Side-chain swaps in a minibinder against a LAP2 alpha domain protein

The binder covers a mostly helical surface where aromatic side chains lie among charged ones. This surface belongs to the Lamina-associated polypeptide 2 alpha C-terminal domain-containing protein from Micrurus, and the sequence shown may be one domain of it.

Target sequence: MFPTLLDNQWASASASSAPTSYDKKFYNMAPEYEEYLNTHDVDDPVVALASSSQVHTDSDEALKPEEKRLEITLKRGHQANAWAIRTATSASFFNRASLRWLRQLKQSIPNSNLRAHRDMAKIKAAMEFSADATFNAVKFSARAMASQVAARRLLWLKHWQADIKNKWRLASAPIEKKEVIW

Starting minibinder, 92 residues: MDERSKEYLAKLLDMIDKGESEEDIQDVHKEAEQLFVGMFLVVELKARRIGDAYAPEIQALRNKVWNDFTEFMDIVTDRAIKQLKKELGIPN

Predicted complex (target, then binder):
Amino acid sequence: MFPTLLDNQWASASASSAPTSYDKKFYNMAPEYEEYLNTHDVDDPVVALASSSQVHTDSDEALKPEEKRLEITLKRGHQANAWAIRTATSASFFNRASLRWLRQLKQSIPNSNLRAHRDMAKIKAAMEFSADATFNAVKFSARAMASQVAARRLLWLKHWQADIKNKWRLASAPIEKKEVIW
Amino acid sequence: MDERSKEYLAKLLDMIDKGESEEDIQDVHKEAEQLFVGMFLVVELKARRIGDAYAPEIQALRNKVWNDFTEFMDIVTDRAIKQLKKELGIPN
């Protein structure tokens, strides 16, 4: 099952991976958190720097057609990671809720029922691992999203006349506030 | 429990009382569950901004979300069991 799933997802790296209506129905989140995950336009200061570079021949378009295709591909990766965060977050939350309920259930079972207590201990260990694993999946997906934003920033800064160290510093700047100037 | 959670609860209880399909009830229930997941994540984002994940005010917010979710699930589950007993002619 999982190898086939991976092969199918990797068959076309450029294919659209927009969420289906089924994904939205079951993994949509509260609006406050959803805004946190949305893809963002490249920061206005970065766009301004790209425009002010004034390449002598092609100043009308900030991104060329091939650069636009690269940006769209990076945005698709960002979107896929955002949906991975939605699904993993839901799984982590319900694992932790189930651990709280398992603790309550344990209190209602006589200590003499050794089989039930052994089974509950195994369930607890599995659920604790799963809750931690899903939380870490969120962390790694967020890392991937931050890298994708940095890559898009570098794409827009391509023609800025600055050394690569300064371009990387701007590209690596925090994402949290759209109004924050680098 | 906040107003959005109460609206979902009222809707679910009405759907259960009317004997709507399990699939339709499950869909609405899942929407409500995502609301609680979102509330929990807002608390965790606040804890990160404060820089103290174990501050008493953060722990209180976590406990409120968990307690509200548990209450929500208990009410819906109890009503669904009551409605099933009624449909099968089983005494309460």
């Amino acid at each position: 099952m999982f190898p086939t799933l991976l092969d199918n997802q990797w068959a076309s790296a450029s294919a659209s991976s927009a969420p289906t209506s089924y994904d939205k129905k079951f993994y949509n989140m509260a609006p406050e958190y959803e805004e946190y995950l949305n893809t963002h336009d490249v920061d206005d200061p970065v766009v301004a720097l790209a425009s002010s570079s004034q390449v002598h021949t092609d100043s009308d378009e900030a991104l060329k057609p091939e650069e636009k295709r690269l940006e769209i591909t990076l945005k698709r990766g960002h979107q896929a990671n955002a949906w991975a965060i939605r699904t993993a977050t839901s799984a982590s939350f319900f694992n932790r809720a189930s651990l709280r309920w398992l603790r309550q259930l344990k209190q209602s079972i006589p200590n003499s029922n050794l089989r039930a207590h052994r089974d509950m201990a195994k369930i607890k260990a599995a659920m604790e691992f799963s809750a931690d694993a899903t939380f870490n999946a969120v962390k790694f997906s967020a890392r991937a999203m931050a890298s994708q934003v940095a890559a898009r920033r570098l794409l827009w800064l391509k023609h800025w006349q600055a050394d690569i160290k300064n371009k990387w510093r701007l590209a690596s700047a925090p994402i949290e506030k759209k109004e924050v100037i680098w | 429990m906040d107003e959005r959670s109460k609206e979902y609860l009222a809707k679910l209880l009405d759907m259960i009382d009317k004997g709507e399909s399990e699939e339709d009830i499950q869909d609405v229930h899942k929407e409500a569950e995502q609301l609680f997941v979102g509330m929990f994540l807002v608390v965790e984002l606040k804890a990160r901004r404060i820089g103290d994940a174990y501050a008493p005010e953060i722990q209180a917010l976590r406990n409120k979300v968990w307690n509200d979710f548990t209450e929500f699930m208990d009410i819906v589950t109890d009503r669904a069991i009551k409605q099933l007993k009624k449909e099968l002619g089983i005494p309460n």

All structures and outcomes here are computed, and none has been confirmed by experiment. Each candidate is made from and compared with the reference, the best design so far, which is initially the starting minibinder. Swaps always name binder residues.

1. Is Q26M predicted to enhance binding to the target? No, predicted binding is essentially unaltered, and the reference stays. Neither glutamine nor methionine keeps a steady contact with the target from this helix 2 position, which probably explains the tolerance. Contacts shift around binder Q34 and W66 to no clear effect.

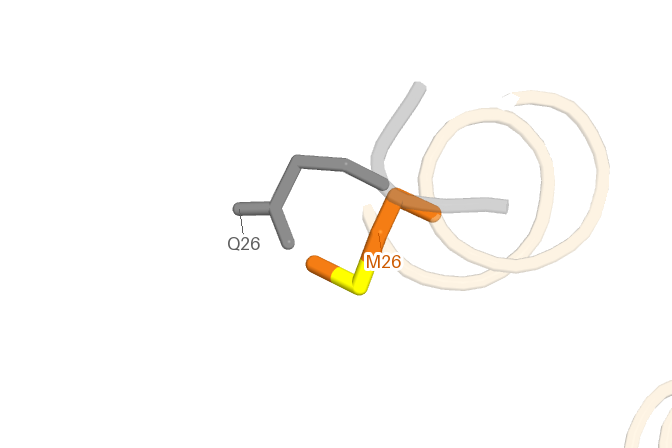
Q26M, with no target residue near enough to draw; close-ups show the old side chain in gray, the new in orange and target residues in blue. Each close-up shows one of several predicted models, with close polar atoms joined by dashes; the description keeps to bonds found in a majority of the models.

2. Does V37N gain or lose predicted affinity compared with the reference? It loses predicted affinity and is dropped. Binder V37, on helix 2, nestles among target M29, T89, S90, F93 and F94. The candidate cannot be placed reliably on the target, so its contacts are unknown. A polar amide plausibly fits poorly here, shedding water to enter a largely nonpolar site.

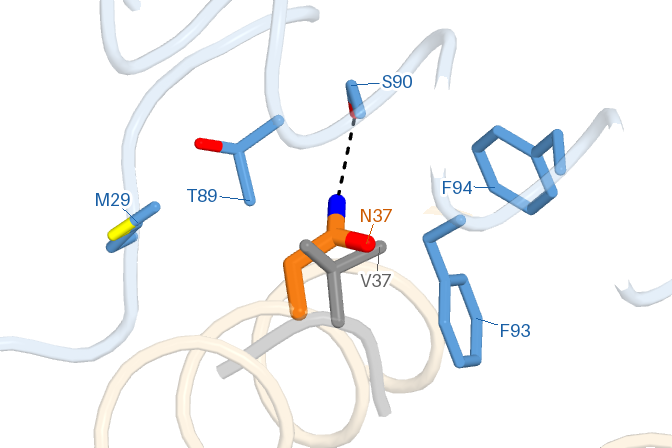
V37N with target M29, T89, S90, F93 and F94.

3. Suppose R4Y+V37T+W66D is swapped in. Would that be an upgrade for modelled binding? No, it is a predicted downgrade, and the reference stands. In the reference, R4 on helix 1 forms a salt bridge with target E32, V37 fills its nonpolar site, and W66 on helix 3 lies against target F93, R96, A97 and R100. The candidate's placement is uncertain. Losing a charge pair or nonpolar surface could hurt, but no single swap can be blamed.

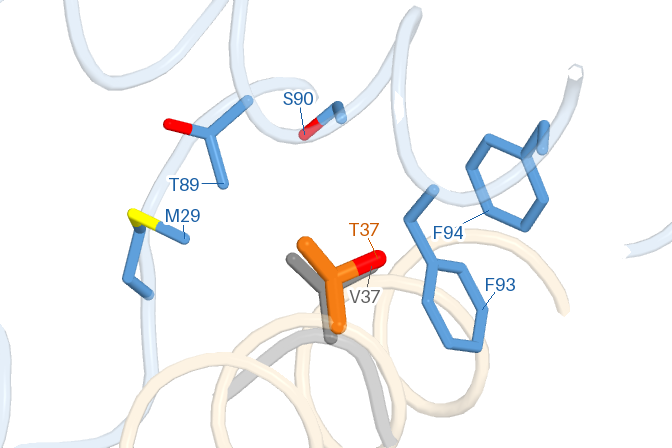
V37T, overlaid on the reference pose, with target M29, T89, S90, F93 and F94.

4. Does V37I+I90K enhance computed binding? No, it is predicted to stay about the same, so neither swap is kept. Isoleucine retains valine's contacts with target T89, S90, F93 and F94, though not M29. Binder position 90, in a loop, has no lasting contact in either form. The site around binder position 37 seems to accept a slightly larger nonpolar side chain.

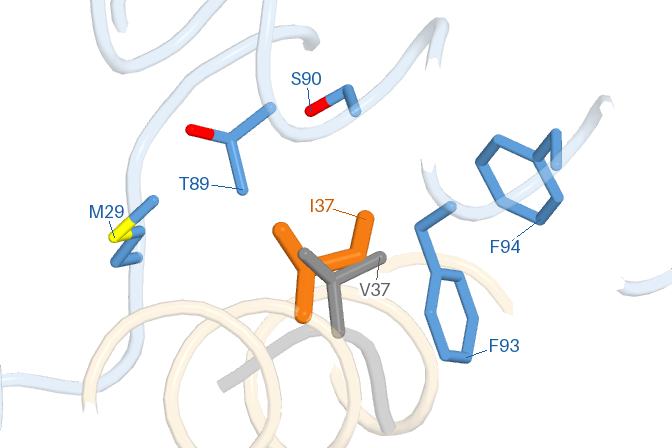
V37I with target M29, T89, S90, F93 and F94.

5. Is F40H+W66L expected to gain or lose affinity? It gains a great deal of predicted affinity and becomes the reference. Histidine on helix 2 touches target F93 as phenylalanine does, and leucine meets the same target residues as tryptophan: F93, R96, A97 and R100. Binder Q34 adds hydrogen bonds to the backbone of target K25 and A30. Leucine may fit more easily, but such similar contacts do not explain the size of the gain, and neither swap is tested alone.

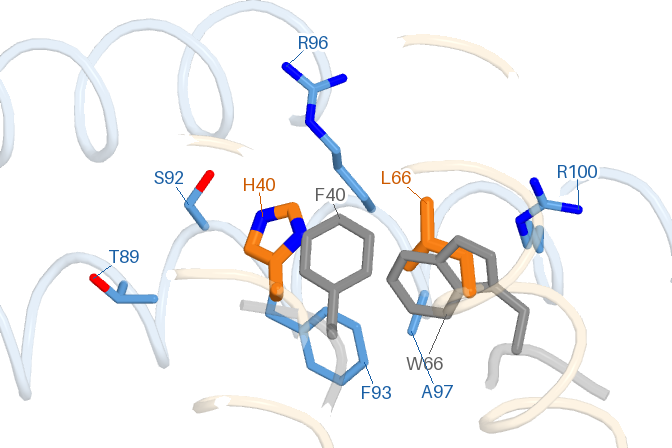
W66L and F40H with target T89, S92, F93, R96, A97 and R100.

6. Would swapping in K30R+H40F+N67D upgrade modelled binding? Yes, it is a predicted upgrade, and all three swaps carry forward. On helix 3, aspartate turns asparagine's hydrogen bond with target R100 into a salt bridge. The restored F40 reaches target S92 and R96 as well as F93. On helix 2, arginine keeps lysine's contact with target F26 and adds K25, despite their like charges. The charge pair and broader packing may both help, though their shares cannot be separated.

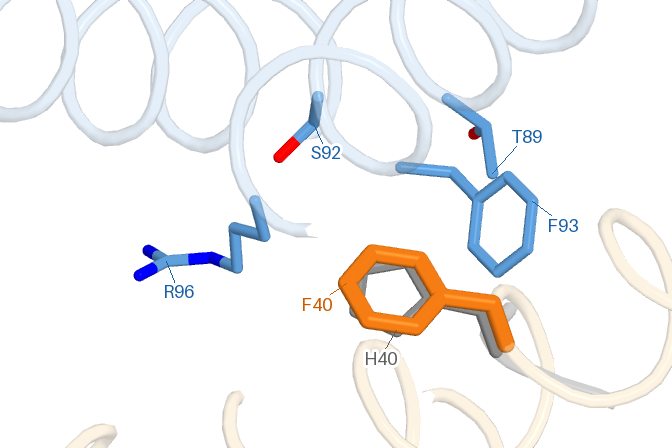
H40F with target T89, S92, F93 and R96.

7. Is H29L expected to strengthen binding? No, computed binding hardly moves, and H29 stays. This helix 2 position does not steadily engage the target with either side chain, so leucine's nonpolar surface probably has nothing on the target to cover.

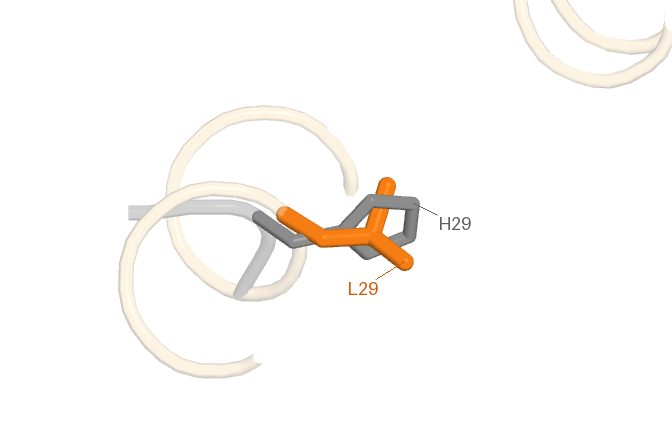
H29L, with no target residue near enough to draw.

8. Does V42W+L66D+M73Y gain or lose modelled affinity? It loses modelled affinity and is set aside. Binder position 42 on helix 2 still meets target Y33 and Y36, and position 73 on helix 3 still meets target W101. Aspartate at 66 forms salt bridges with target R96 and R100 but gives up leucine's contacts with F93 and A97. Binder Y54 also loses its hydrogen bond to target D132. Charge pairing may be a poor substitute for nonpolar packing, although either new ring could also be responsible.

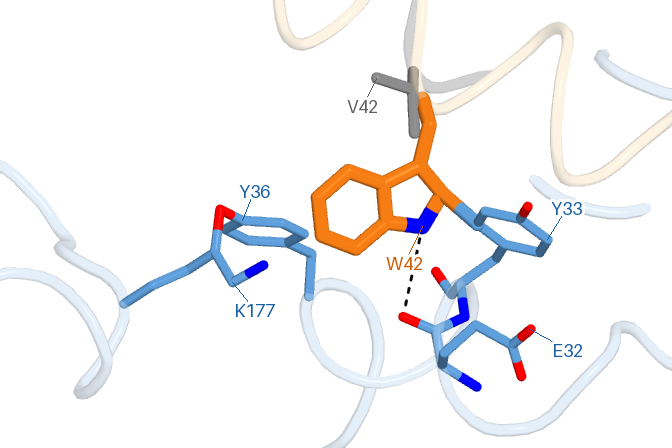
V42W with target E32, Y33, Y36 and K177.

9. Suppose the binder takes R62F. Is that an upgrade for predicted binding? No, the prediction is more of a wash, and R62 remains. This helix 3 arginine rests against the similarly charged target R96, whereas phenylalanine touches target F135. Trading a possible repulsion for an aromatic contact looks helpful, so the contacts leave the flat result unexplained.

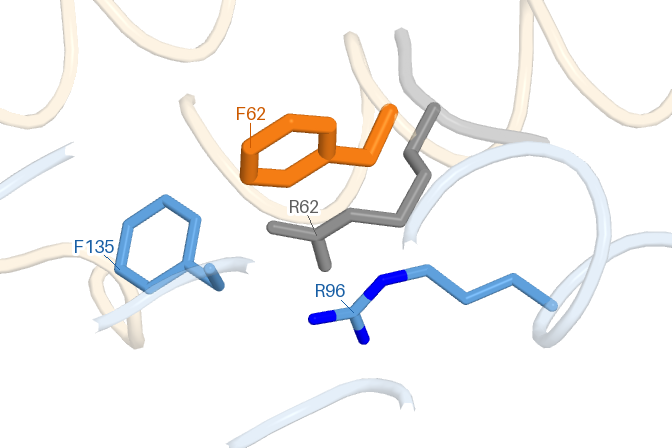
R62F with target R96 and F135.

10. Does R48I enhance modelled binding? Yes, it enhances predicted binding and gives a new reference. Arginine at this helix 2 position touches target A142, while isoleucine settles against target F135, V138 and K139. As the only swap, it earns the credit. A branched nonpolar side chain likely suits the ring, the valine and the hydrocarbon stem of the lysine better than a long, charged one does.

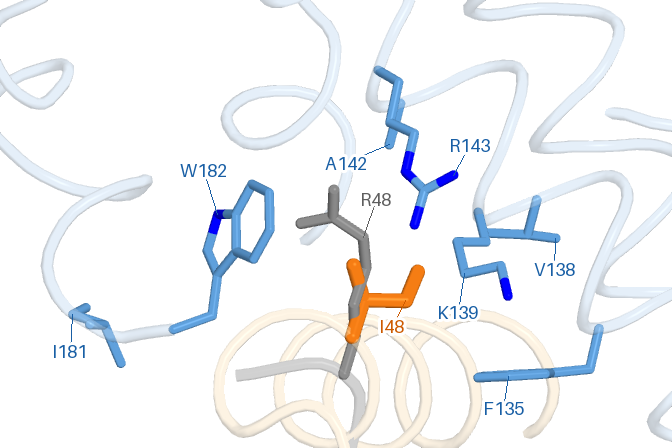
R48I with target F135, V138, K139, A142, R143, I181 and W182.

11. Does E33Y gain or lose computed affinity? Neither; predicted affinity is roughly conserved, and the binder keeps E33. Glutamate and tyrosine both lean on target F94 from helix 2. The ring finds no additional partner, which may be why it brings no benefit.

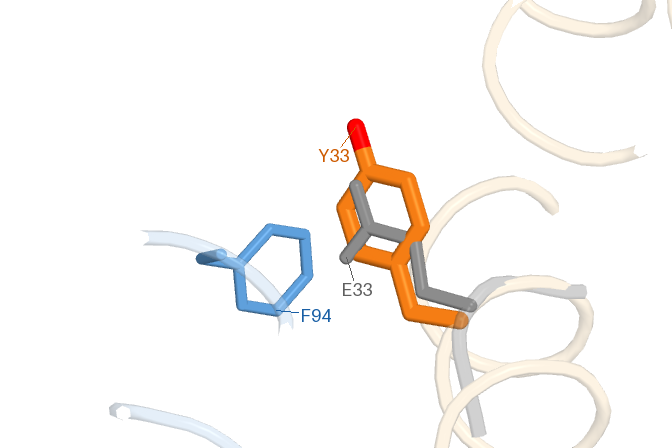
E33Y with target F94.

12. Would G38S+T70S be an upgrade for expected binding? No, the prediction comes out about even, and neither swap is retained. On helix 2, glycine only grazes target M29 and Y33, while serine rests on Y33 and hydrogen-bonds to the backbone of target A30. On helix 3, threonine's contact with target W101 gives way to serine's faint brush with target R100. A gain and a loss may cancel, or both may be minor.

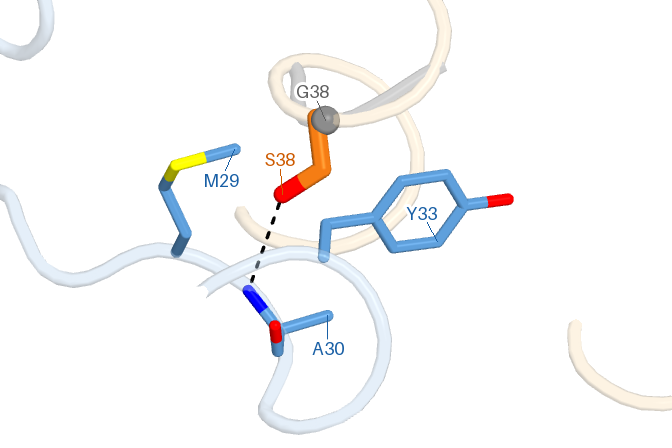
G38S with target M29, A30 and Y33.

13. With I48 now in the binder, does R62F enhance predicted binding? No, modelled binding is again much the same, and the reference holds. The swap removes a positive charge near target R96, but this time phenylalanine finds no steady partner. Together with candidate 9, this suggests that the neighboring like charges cost little.

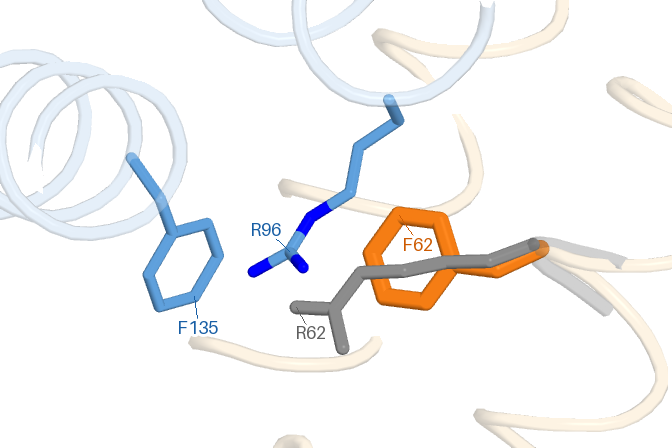
R62F with target R96 and F135.

14. Is V37N+F40Y+L66D predicted to gain or lose affinity? It loses predicted affinity heavily and is discarded. In the reference, binder V37, F40 and L66 all touch target F93. The candidate has no dependable bound arrangement from which to read new contacts. Making this cluster more polar is a likely cause, in line with V37N alone, but each swap's share is unknown.

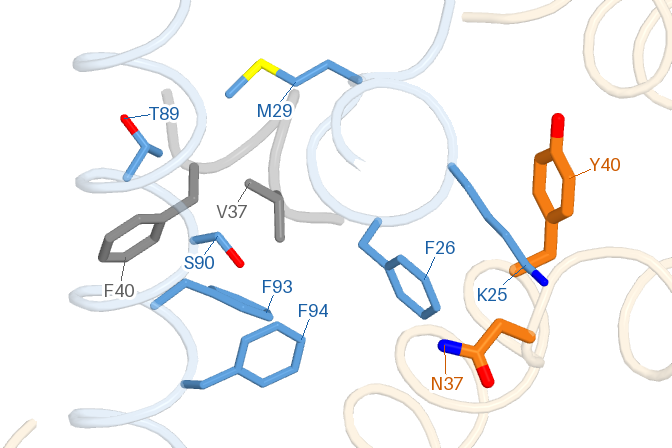
F40Y and V37N, overlaid on the reference pose, with target K25, F26, M29, T89, S90, F93 and F94.

15. Suppose G38Y+I48Q+F69W goes in. Would modelled binding be upgraded? No, it is a large predicted downgrade, and the reference is kept. Tyrosine reaches target A30, E32, Y33 and V180, where glycine makes only glancing contact. Glutamine still touches target F135 and K139 and hydrogen-bonds to the F135 backbone, but loses V138. On helix 3, F69 spans target F93, F94, A97 and W101, whereas tryptophan keeps only F93. Lost nonpolar packing or added bulk may be responsible, with no swap isolated.

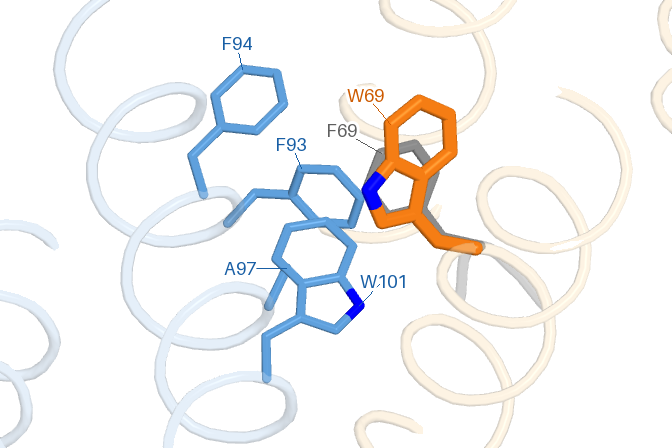
F69W with target F93, F94, A97 and W101.

The best design overall is candidate 10. It differs from the start by K30R+R48I+W66L+N67D and is predicted to bind far better, with a confidently modelled interface.

Final sequence: MDERSKEYLAKLLDMIDKGESEEDIQDVHREAEQLFVGMFLVVELKAIRIGDAYAPEIQALRNKVLDDFTEFMDIVTDRAIKQLKKELGIPN

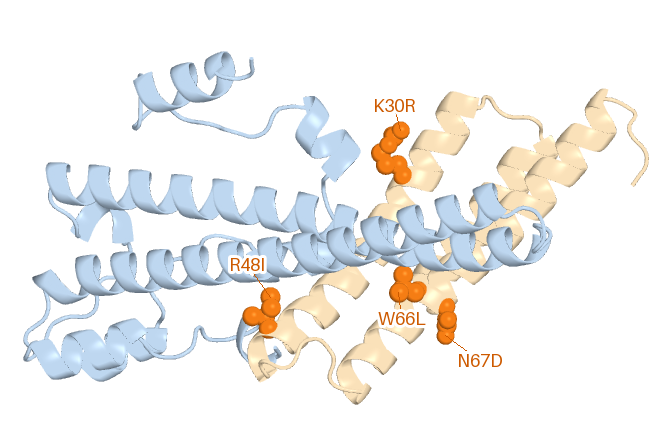
The whole final complex, with the target pale blue, the binder pale orange and the side chains of K30R+R48I+W66L+N67D as orange spheres.

The predictions favor nonpolar side chains on binder helices 2 and 3 covering target F93, F94, A97 and W101. That means valine or isoleucine at binder position 37 and, on the evidence of combined swaps, leucine at 66 and phenylalanine at 69. Phenylalanine and histidine at 40 each appear in an improved candidate. A second patch, target F135, V138 and K139, favors isoleucine at binder position 48, the only gain traced to a single swap. Around these patches, the best design pairs binder D67 with target R100 and binder R4 with target E32.

The predictions are largely indifferent to the swaps tried at binder positions 26, 29, 33 and 62. They favor avoiding asparagine at 37 and, less certainly because these appear only in combinations, aspartate at 66, glutamine at 48 and bulkier aromatic side chains at 38, 42, 69 and 73. Above all, they favor keeping the nonpolar cover of both patches, even where a polar replacement offers a new hydrogen bond or salt bridge.